The target is an ANTAR domain-containing protein from Methylobacterium.

Target sequence: MARRQDETVTADKIAQVQRLSSALAARVRYAQMVRGPILPAQVDALLAAAMLLQEHGVPWPSLVEQVLHDLAQDLEHPEPSAAAEP

Starting nanobody, numbered sequentially along the chain: QVQLVESGGGSVQAGGSLRLSCAASGNTSSIILVGWFRQAPGKEREGVAALFPRIGVPYYADSVKGRFTVSLDNAKNTVYLQMNSLKPEDTALYYCAALTLSALGPNSERPRYDYWGQGTQVTVSA

Computed backbone of the complex, before any changes:
Amino acid sequence: MARRQDETVTADKIAQVQRLSSALAARVRYAQMVRGPILPAQVDALLAAAMLLQEHGVPWPSLVEQVLHDLAQDLEHPEPSAAAEP
Amino acid sequence: QVQLVESGGGSVQAGGSLRLSCAASGNTSSIILVGWFRQAPGKEREGVAALFPRIGVPYYADSVKGRFTVSLDNAKNTVYLQMNSLKPEDTALYYCAALTLSALGPNSERPRYDYWGQGTQVTVSA
Repeated sequence: MARRQDETVTADKIAQVQRLSSALAARVRYAQMVRGPILPAQVDALLAAAMLLQEHGVPWPSLVEQVLHDLAQDLEHPEPSAAAEP
Repeated sequence: QVQLVESGGGSVQAGGSLRLSCAASGNTSSIILVGWFRQAPGKEREGVAALFPRIGVPYYADSVKGRFTVSLDNAKNTVYLQMNSLKPEDTALYYCAALTLSALGPNSERPRYDYWGQGTQVTVSA
């Protein structure tokens, strides 16, 4: 299915997914930096975009790489969200 | 709900290999990230490796890079940790854990792995 001559996914669509994934990554990275909440929809959309780029052999934007790396490395660092503070 | 069951622990000599399994059941489509953790007696639990199951991308702690490999069998909903070139300092109770979509959200604390297995012991003798 991914092989109907990869041209069924135009350069415009790939560029749009790259831009969307970068924008999502920036929002998640900001939340990571300020220890704010990370929303399920943001992560779900980011992973879907990352998967699509990967399926087409397209490298992830550097910001996407950073966010996924940080998610994998820092999940045990347990500063509560602002809502959990007294 | 997600359940995780580890297996494959045991005793080996230094330089040996073991493969741990983490079998997942329940709402496995909600899993964002699977992590392997270990805790030696008297030490803090530490992350060893992680895998984003949807995209198949692994991450490793520096202390295990090149020796440990994480992989996924989608048909069995099982994540493996292949541990090669084992050292006595790898001795620990090993846990798998899952971060699911339910651990995120505006009311959640900083994301944490929200489901954990009971652990499987790995002992590496000199």

Every structure and outcome here is a computed prediction, and none comes from a binding experiment.

## Tyrosine 59

Problem: The first candidate makes the swap Y59N in the nanobody's CDR2, where Tyr59 rests against the target's Leu68, His69 and Ala72. Can a small amide stand in for the ring?

Solution: It is predicted to bind worse than the starting design, which remains the incumbent. Asn59 hydrogen-bonds to His69 and still touches Ala72, but loses Leu68. The new bond probably cannot repay the lost packing.

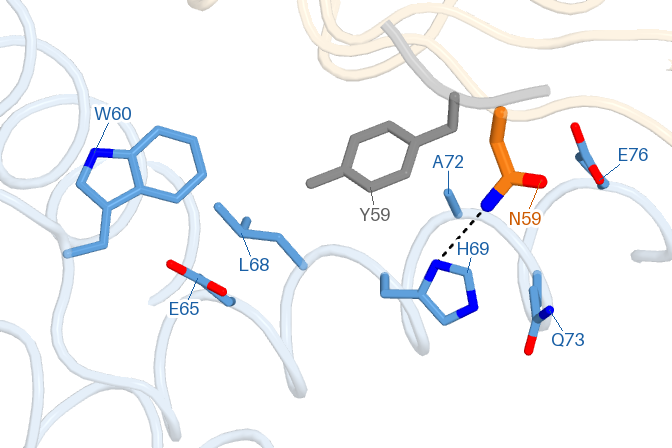
Y59N near the target's Leu68, His69 and Ala72, with the old side chain gray, the new one orange and target residues blue. These views use one predicted model apiece and draw its polar contacts as dashes; only those that persist from model to model count as bonds in the text.

## Phenylalanine 52

Problem: Phe52, also in CDR2, sits among the target's Leu47, Leu68 and Leu71. What does F52L do?

Solution: This candidate is a far poorer predicted binder, with no reliable placement on the target. Leucine is hydrophobic too, but may be too small to span the three leucines.

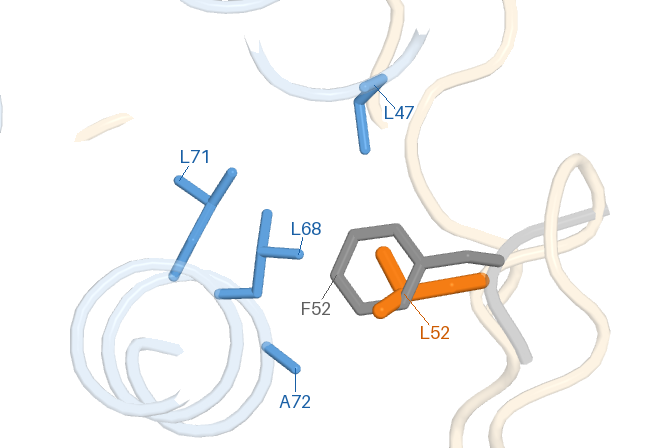
F52L beside the target's Leu47, Leu68 and Leu71.

## Glutamate 109

Problem: Glu109 in CDR3 makes no consistent contact with the target. Does reversing its charge with E109R matter?

Solution: The candidate is predicted to bind better and becomes the incumbent. Arg109 only grazes the target's Arg35, Gly36 and Pro37, which hardly explains the gain. The effect may be indirect: the binder's Leu104 picks up target Ile38 and its Arg110 forms a salt bridge with target Glu79, although its Pro106 loses target Leu39.

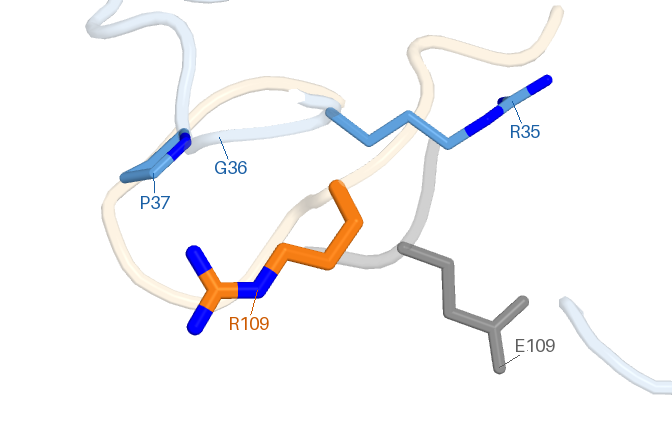
E109R near the target's Arg35, Gly36 and Pro37, with the old binder laid onto the new pose.

## Glycine 105

Problem: Gly105 in CDR3 shares a backbone-to-backbone hydrogen bond with the target's Ile38. What happens when G105A adds a methyl group?

Solution: The result is a poorer predicted binder. The hydrogen bond disappears, as does packing by the binder's Leu104 on target Leu39 and its Ile55 on target Ala50. Glycine's flexibility and lack of a side chain probably let the backbones meet.

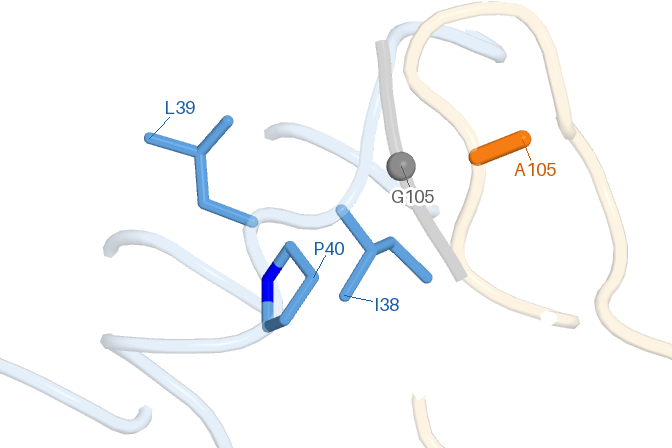
G105A beside the target's Ile38, Leu39 and Pro40.

## Tryptophan at 52

Problem: F52W enlarges the ring that contacts the target's Leu47, Leu68 and Leu71. How does the site respond?

Solution: The candidate is predicted to bind far worse. Trp52 keeps all three leucines and even hydrogen-bonds to the backbone of Leu68. Elsewhere, the binder's Tyr113 gains target Leu75, but its Ile32, Gly47 and Arg110 lose target Val43, Leu75 and Glu79, respectively. The bulkier ring may disturb how the rest of the nanobody sits.

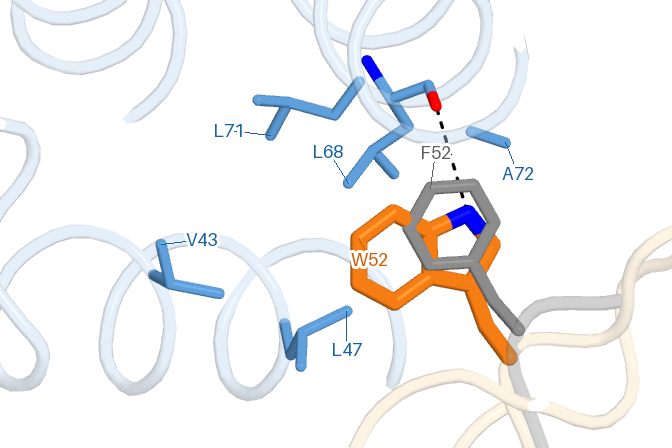
F52W among the target's Val43, Leu47, Leu68 and Leu71.

## Proline 111

Problem: Pro111 in CDR3 leans on the target's Ile38. What does P111A change?

Solution: This swap yields a poorer predicted binder. Ala111 leaves Ile38 and merely brushes target Leu71, while the binder's Leu104 loses target Leu39. Proline likely supplies both a packing surface and a stiffer loop.

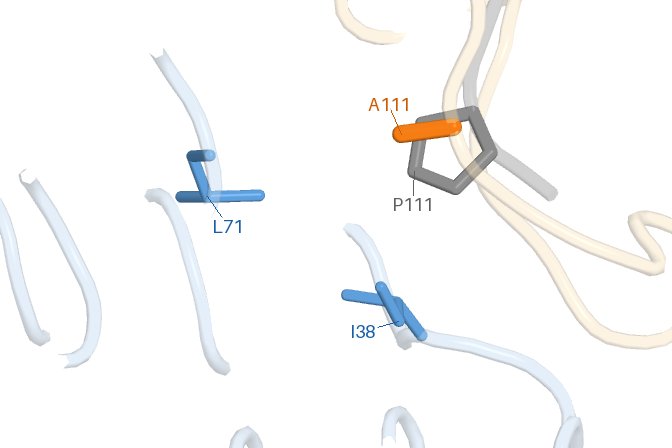
P111A with the target's Ile38 and Leu71.

## Positions 52, 104 and 110

Problem: Phe52 contacts the target's three leucines, and CDR3's Leu104 covers target Ile38, Leu39, Pro40 and Val43. The binder's Arg110 pairs with target Glu79 but lies near the like-charged Arg35. How does F52A/L104M/R110K fare?

Solution: It is predicted to bind far worse, and no dependable pose emerges. Removing the ring at 52 is a plausible cause, given F52L, but the three swaps cannot be separated.

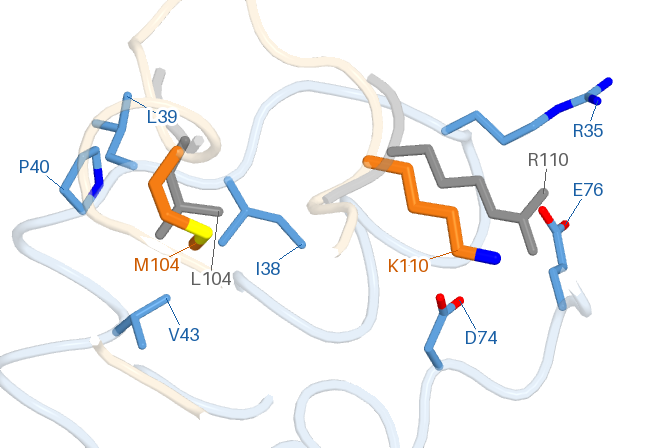
L104M and R110K from this candidate, with the target's Arg35, Ile38, Leu39, Pro40 and Val43.

## Isoleucine 55

Problem: Ile55 in CDR2 nestles against the target's Ala50, Met51 and Trp60, and hydrogen-bonds through its backbone to target Gln54. Can serine do the job in I55S?

Solution: The candidate is a far poorer predicted binder, and its position on the target is uncertain. Serine could still offer the backbone bond, so the missing hydrophobic bulk is the likelier problem.

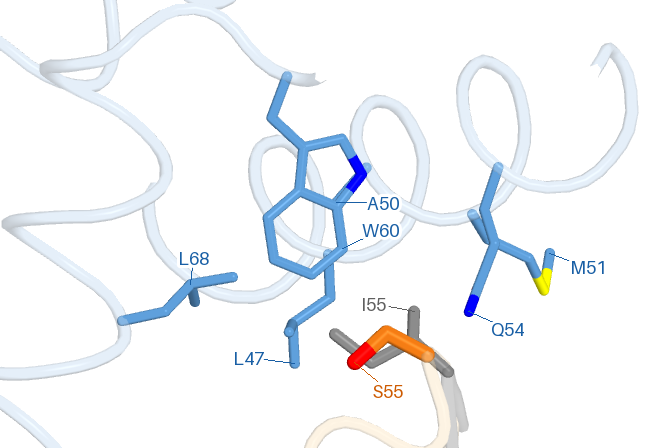
I55S near the target's Ala50, Met51, Gln54 and Trp60, with the variant laid onto the earlier design's pose.

## Leucine at 52 alongside Arg109

Problem: Phe52 still contacts the target's Leu47, Leu68 and Leu71. How does F52L behave now that the incumbent carries E109R?

Solution: Once again it is predicted to bind far worse. This time there is a pose to inspect, and Leu52 reaches only Leu68, supporting the idea that it is too small. The binder's Leu101 gains target Asp44, but its framework residues Phe37 and Gly47 lose target Pro78 and Leu75.

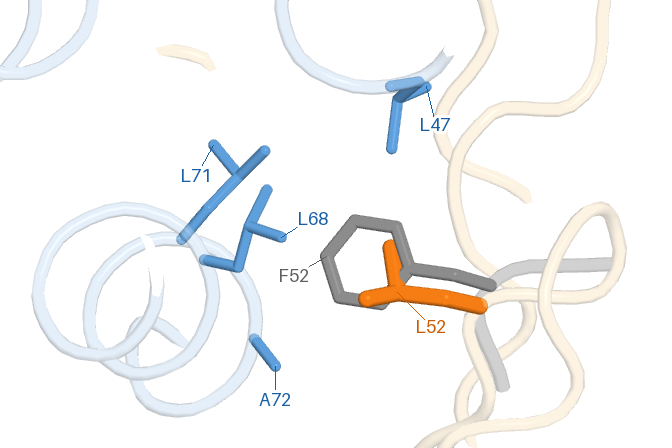
F52L with the target's Leu47, Leu68, Leu71 and Ala72.

## Arginine 54

Problem: Arg54 in CDR2 forms a salt bridge with the target's Asp44. What comes of trading charge for an aromatic ring with R54W?

Solution: The trade gives a poorer predicted binder. Trp54 lies against target Asp44 and Leu47 but cannot pair with the acid's charge, which probably accounts for the drop. The binder's Ile32 and Arg110 also lose target Val43 and Glu79.

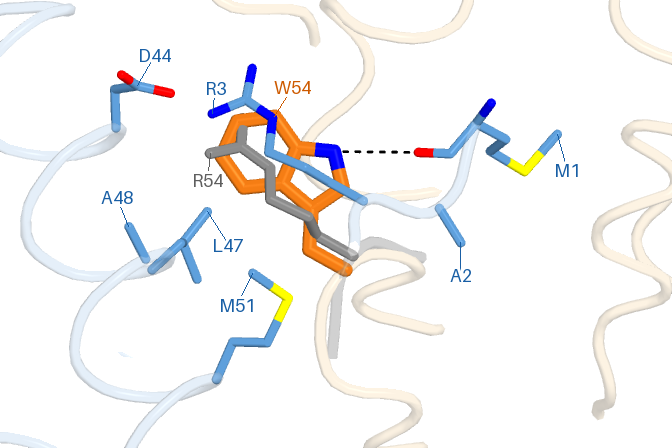
R54W near the target's Asp44, Leu47 and Met51.

## Positions 109, 110 and 113

Problem: In CDR3, Arg109 skims the target's Arg35 to Pro37, Arg110 pairs with target Glu79 close to Arg35, and Tyr113 just reaches target Asp74. What does R109K/R110K/Y113D do?

Solution: The candidate is predicted to bind far worse and has no trustworthy pose. Asp113 might be repelled by Asp74, but no single swap can be blamed.

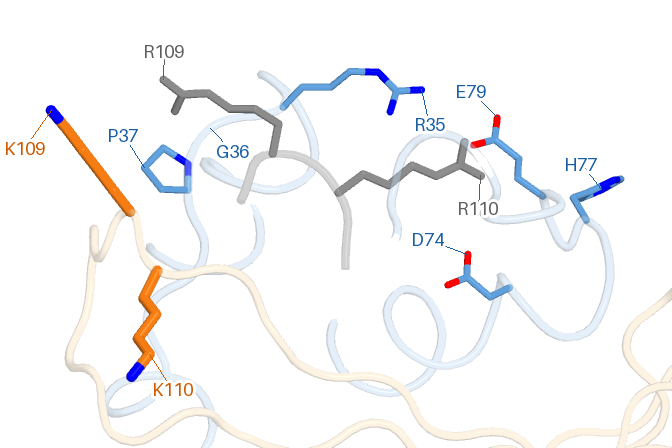
R109K and R110K near the target's Arg35, Pro37 and Glu79, with the variant laid onto the earlier design's pose.

## Leucine 101

Problem: Leu101 in CDR3 touches only the target's Pro40. How does the larger side chain of L101Y fit?

Solution: This is a better predicted binder, and it takes over as incumbent. Tyr101 keeps Pro40, extends to target Val43 and Asp44, and hydrogen-bonds to Asp44. That wider reach plausibly helps, even though the binder's Ile55 loses target Ala50.

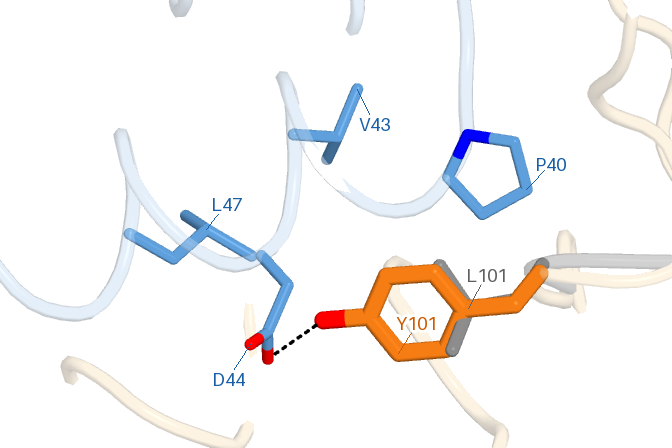
L101Y against the target's Pro40, Val43 and Asp44.

## Positions 52, 58 and 101

Problem: Phe52 sits among the target's three leucines, CDR2's Pro58 has no lasting contact, and Tyr101 engages target Pro40, Val43 and Asp44. What is the net effect of F52Y/P58A/Y101S?

Solution: The candidate is predicted to bind better, so all three swaps enter the incumbent. Tyr52 contacts target Leu47, Leu68 and Ala72 and hydrogen-bonds to Leu68's backbone. Ala58 stays clear of the target, and Ser101 hardly touches Pro40. The binder's Ile55, Leu99 and Tyr113 gain target Leu47, Leu71 and Leu75, respectively.

Tyrosine may offer tryptophan's hydrogen bond without its bulk, but no swap here is tested alone. Tyr101's contacts are evidently dispensable in this combination.

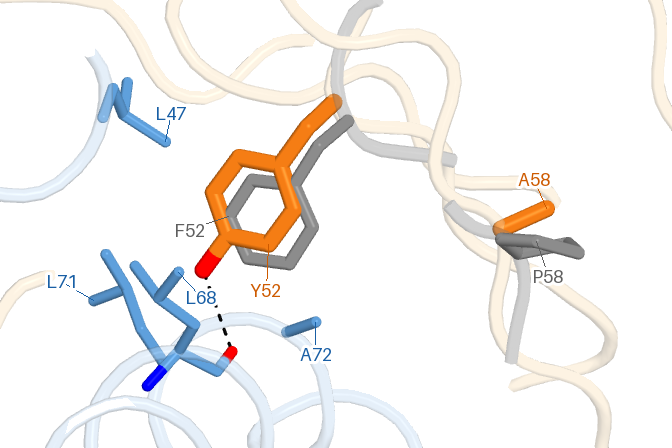
F52Y and P58A from this candidate, with the target's Leu47, Leu68, Leu71 and Ala72.

## Positions 104, 105 and 109

Problem: Leu104 covers the target's Ile38 to Pro40 and Val43, Gly105 bonds to the backbone of target Ile38, and Arg109 skims target Arg35 to Pro37. How does L104P/G105S/R109V fare?

Solution: It is a far poorer predicted binder, and the pose shifts. Pro104 and Ser105 make no consistent contact, and Val109 only brushes target Pro37 and Ile38. Losing the grip on this target loop is the likely cause, though each swap's share is unknown.

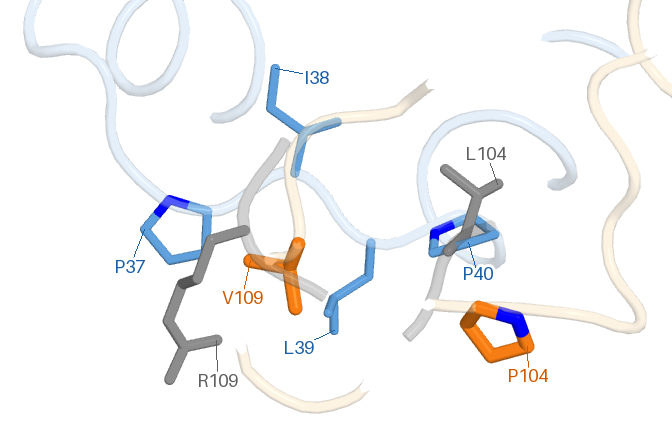
L104P and R109V near the target's Pro37, Ile38, Leu39 and Pro40, with the old binder laid onto the new pose.

## Leucine 104

Problem: L104Y puts a ring where Leu104 meets the target's Ile38, Leu39, Pro40 and Val43. Does the patch suit it?

Solution: The candidate is predicted to bind worse. Tyr104 keeps all four partners, but the binder's Leu99 and Pro111 both lose target Leu71. The larger side chain may push the rest of CDR3 out of place.

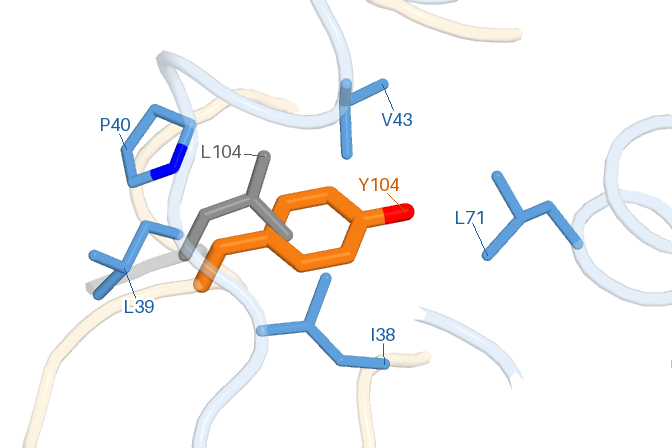
L104Y with the target's Ile38, Leu39, Pro40, Val43 and Leu71.

## Leucine 33

Problem: Leu33 in CDR1 rests on the target's Leu71 and Ala72. What does L33W do here?

Solution: Tryptophan makes a far poorer predicted binder, with no convincing pose. There is probably too little room for it against this helix.

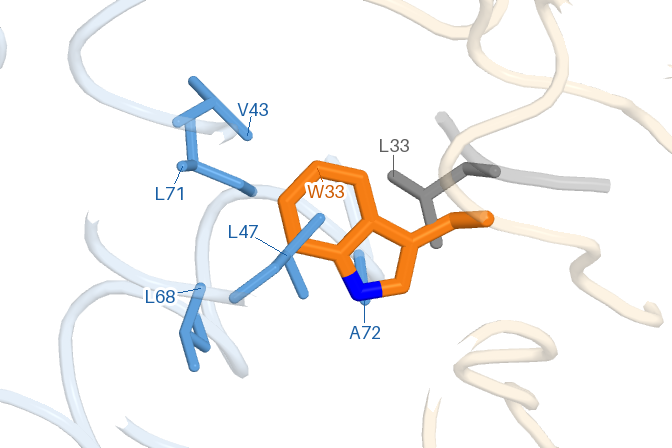
L33W near the target's Leu68, Leu71 and Ala72.

## Arginine 110

Problem: In the incumbent, Arg110 lies against the target's Arg35 despite their like charges. What if R110G removes the side chain?

Solution: The candidate is predicted to bind about as well, and the incumbent stays. The pose shifts, leaving Gly110 in faint contact with target Arg35 and Gly36. The binder's Ser108 gains a hydrogen bond to the backbone of target Ile38, while its Tyr113 loses target Leu75. Gains and losses may simply cancel.

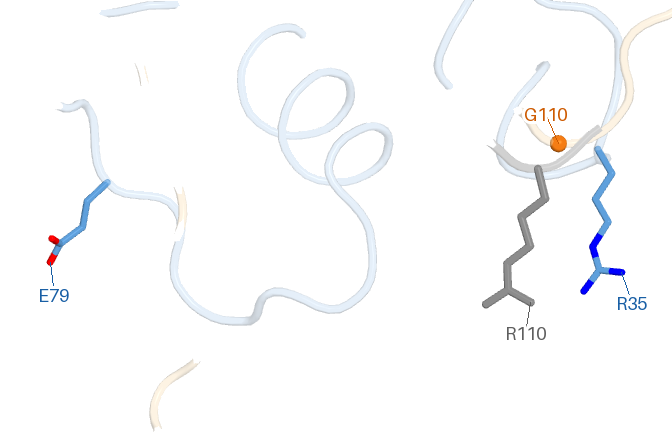
R110G with the target's Arg35 and Glu79.

## What this target wants

The best design carries F52Y/P58A/L101S/E109R. It is predicted to bind far better than the start, with a confidently modelled interface.

Final sequence: QVQLVESGGGSVQAGGSLRLSCAASGNTSSIILVGWFRQAPGKEREGVAALYPRIGVAYYADSVKGRFTVSLDNAKNTVYLQMNSLKPEDTALYYCAALTSSALGPNSRRPRYDYWGQGTQVTVSA

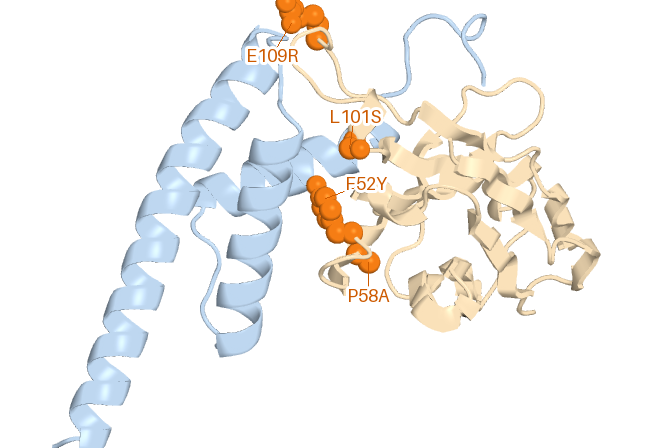
The final complex, with the target pale blue, the binder pale orange and side chains that differ from the start as orange spheres.

The predictions favor well-fitted hydrophobic side chains against the target's helices. Binder position 52 needs a single aromatic ring, Phe or Tyr, near target Leu47 and Leu68. Around it, the models prefer Leu33 on target Leu71 and Ala72, Ile55 on target Met51 and Trp60, and Tyr59 on target His69 and Ala72, with Arg54 supplying a positive charge for target Asp44.

In CDR3, they favor Leu104, Gly105 and Pro111 for holding the target loop around Ile38, and arginine over glutamate at 109. Positions 101 and 110 appear more forgiving.

The predictions argue against shrinking 52, 55 or 59, adding a side chain at 105, or placing oversized rings at 33, 52 or 104. Even a swap that gains a hydrogen bond can lower predicted binding when packing is lost along with it.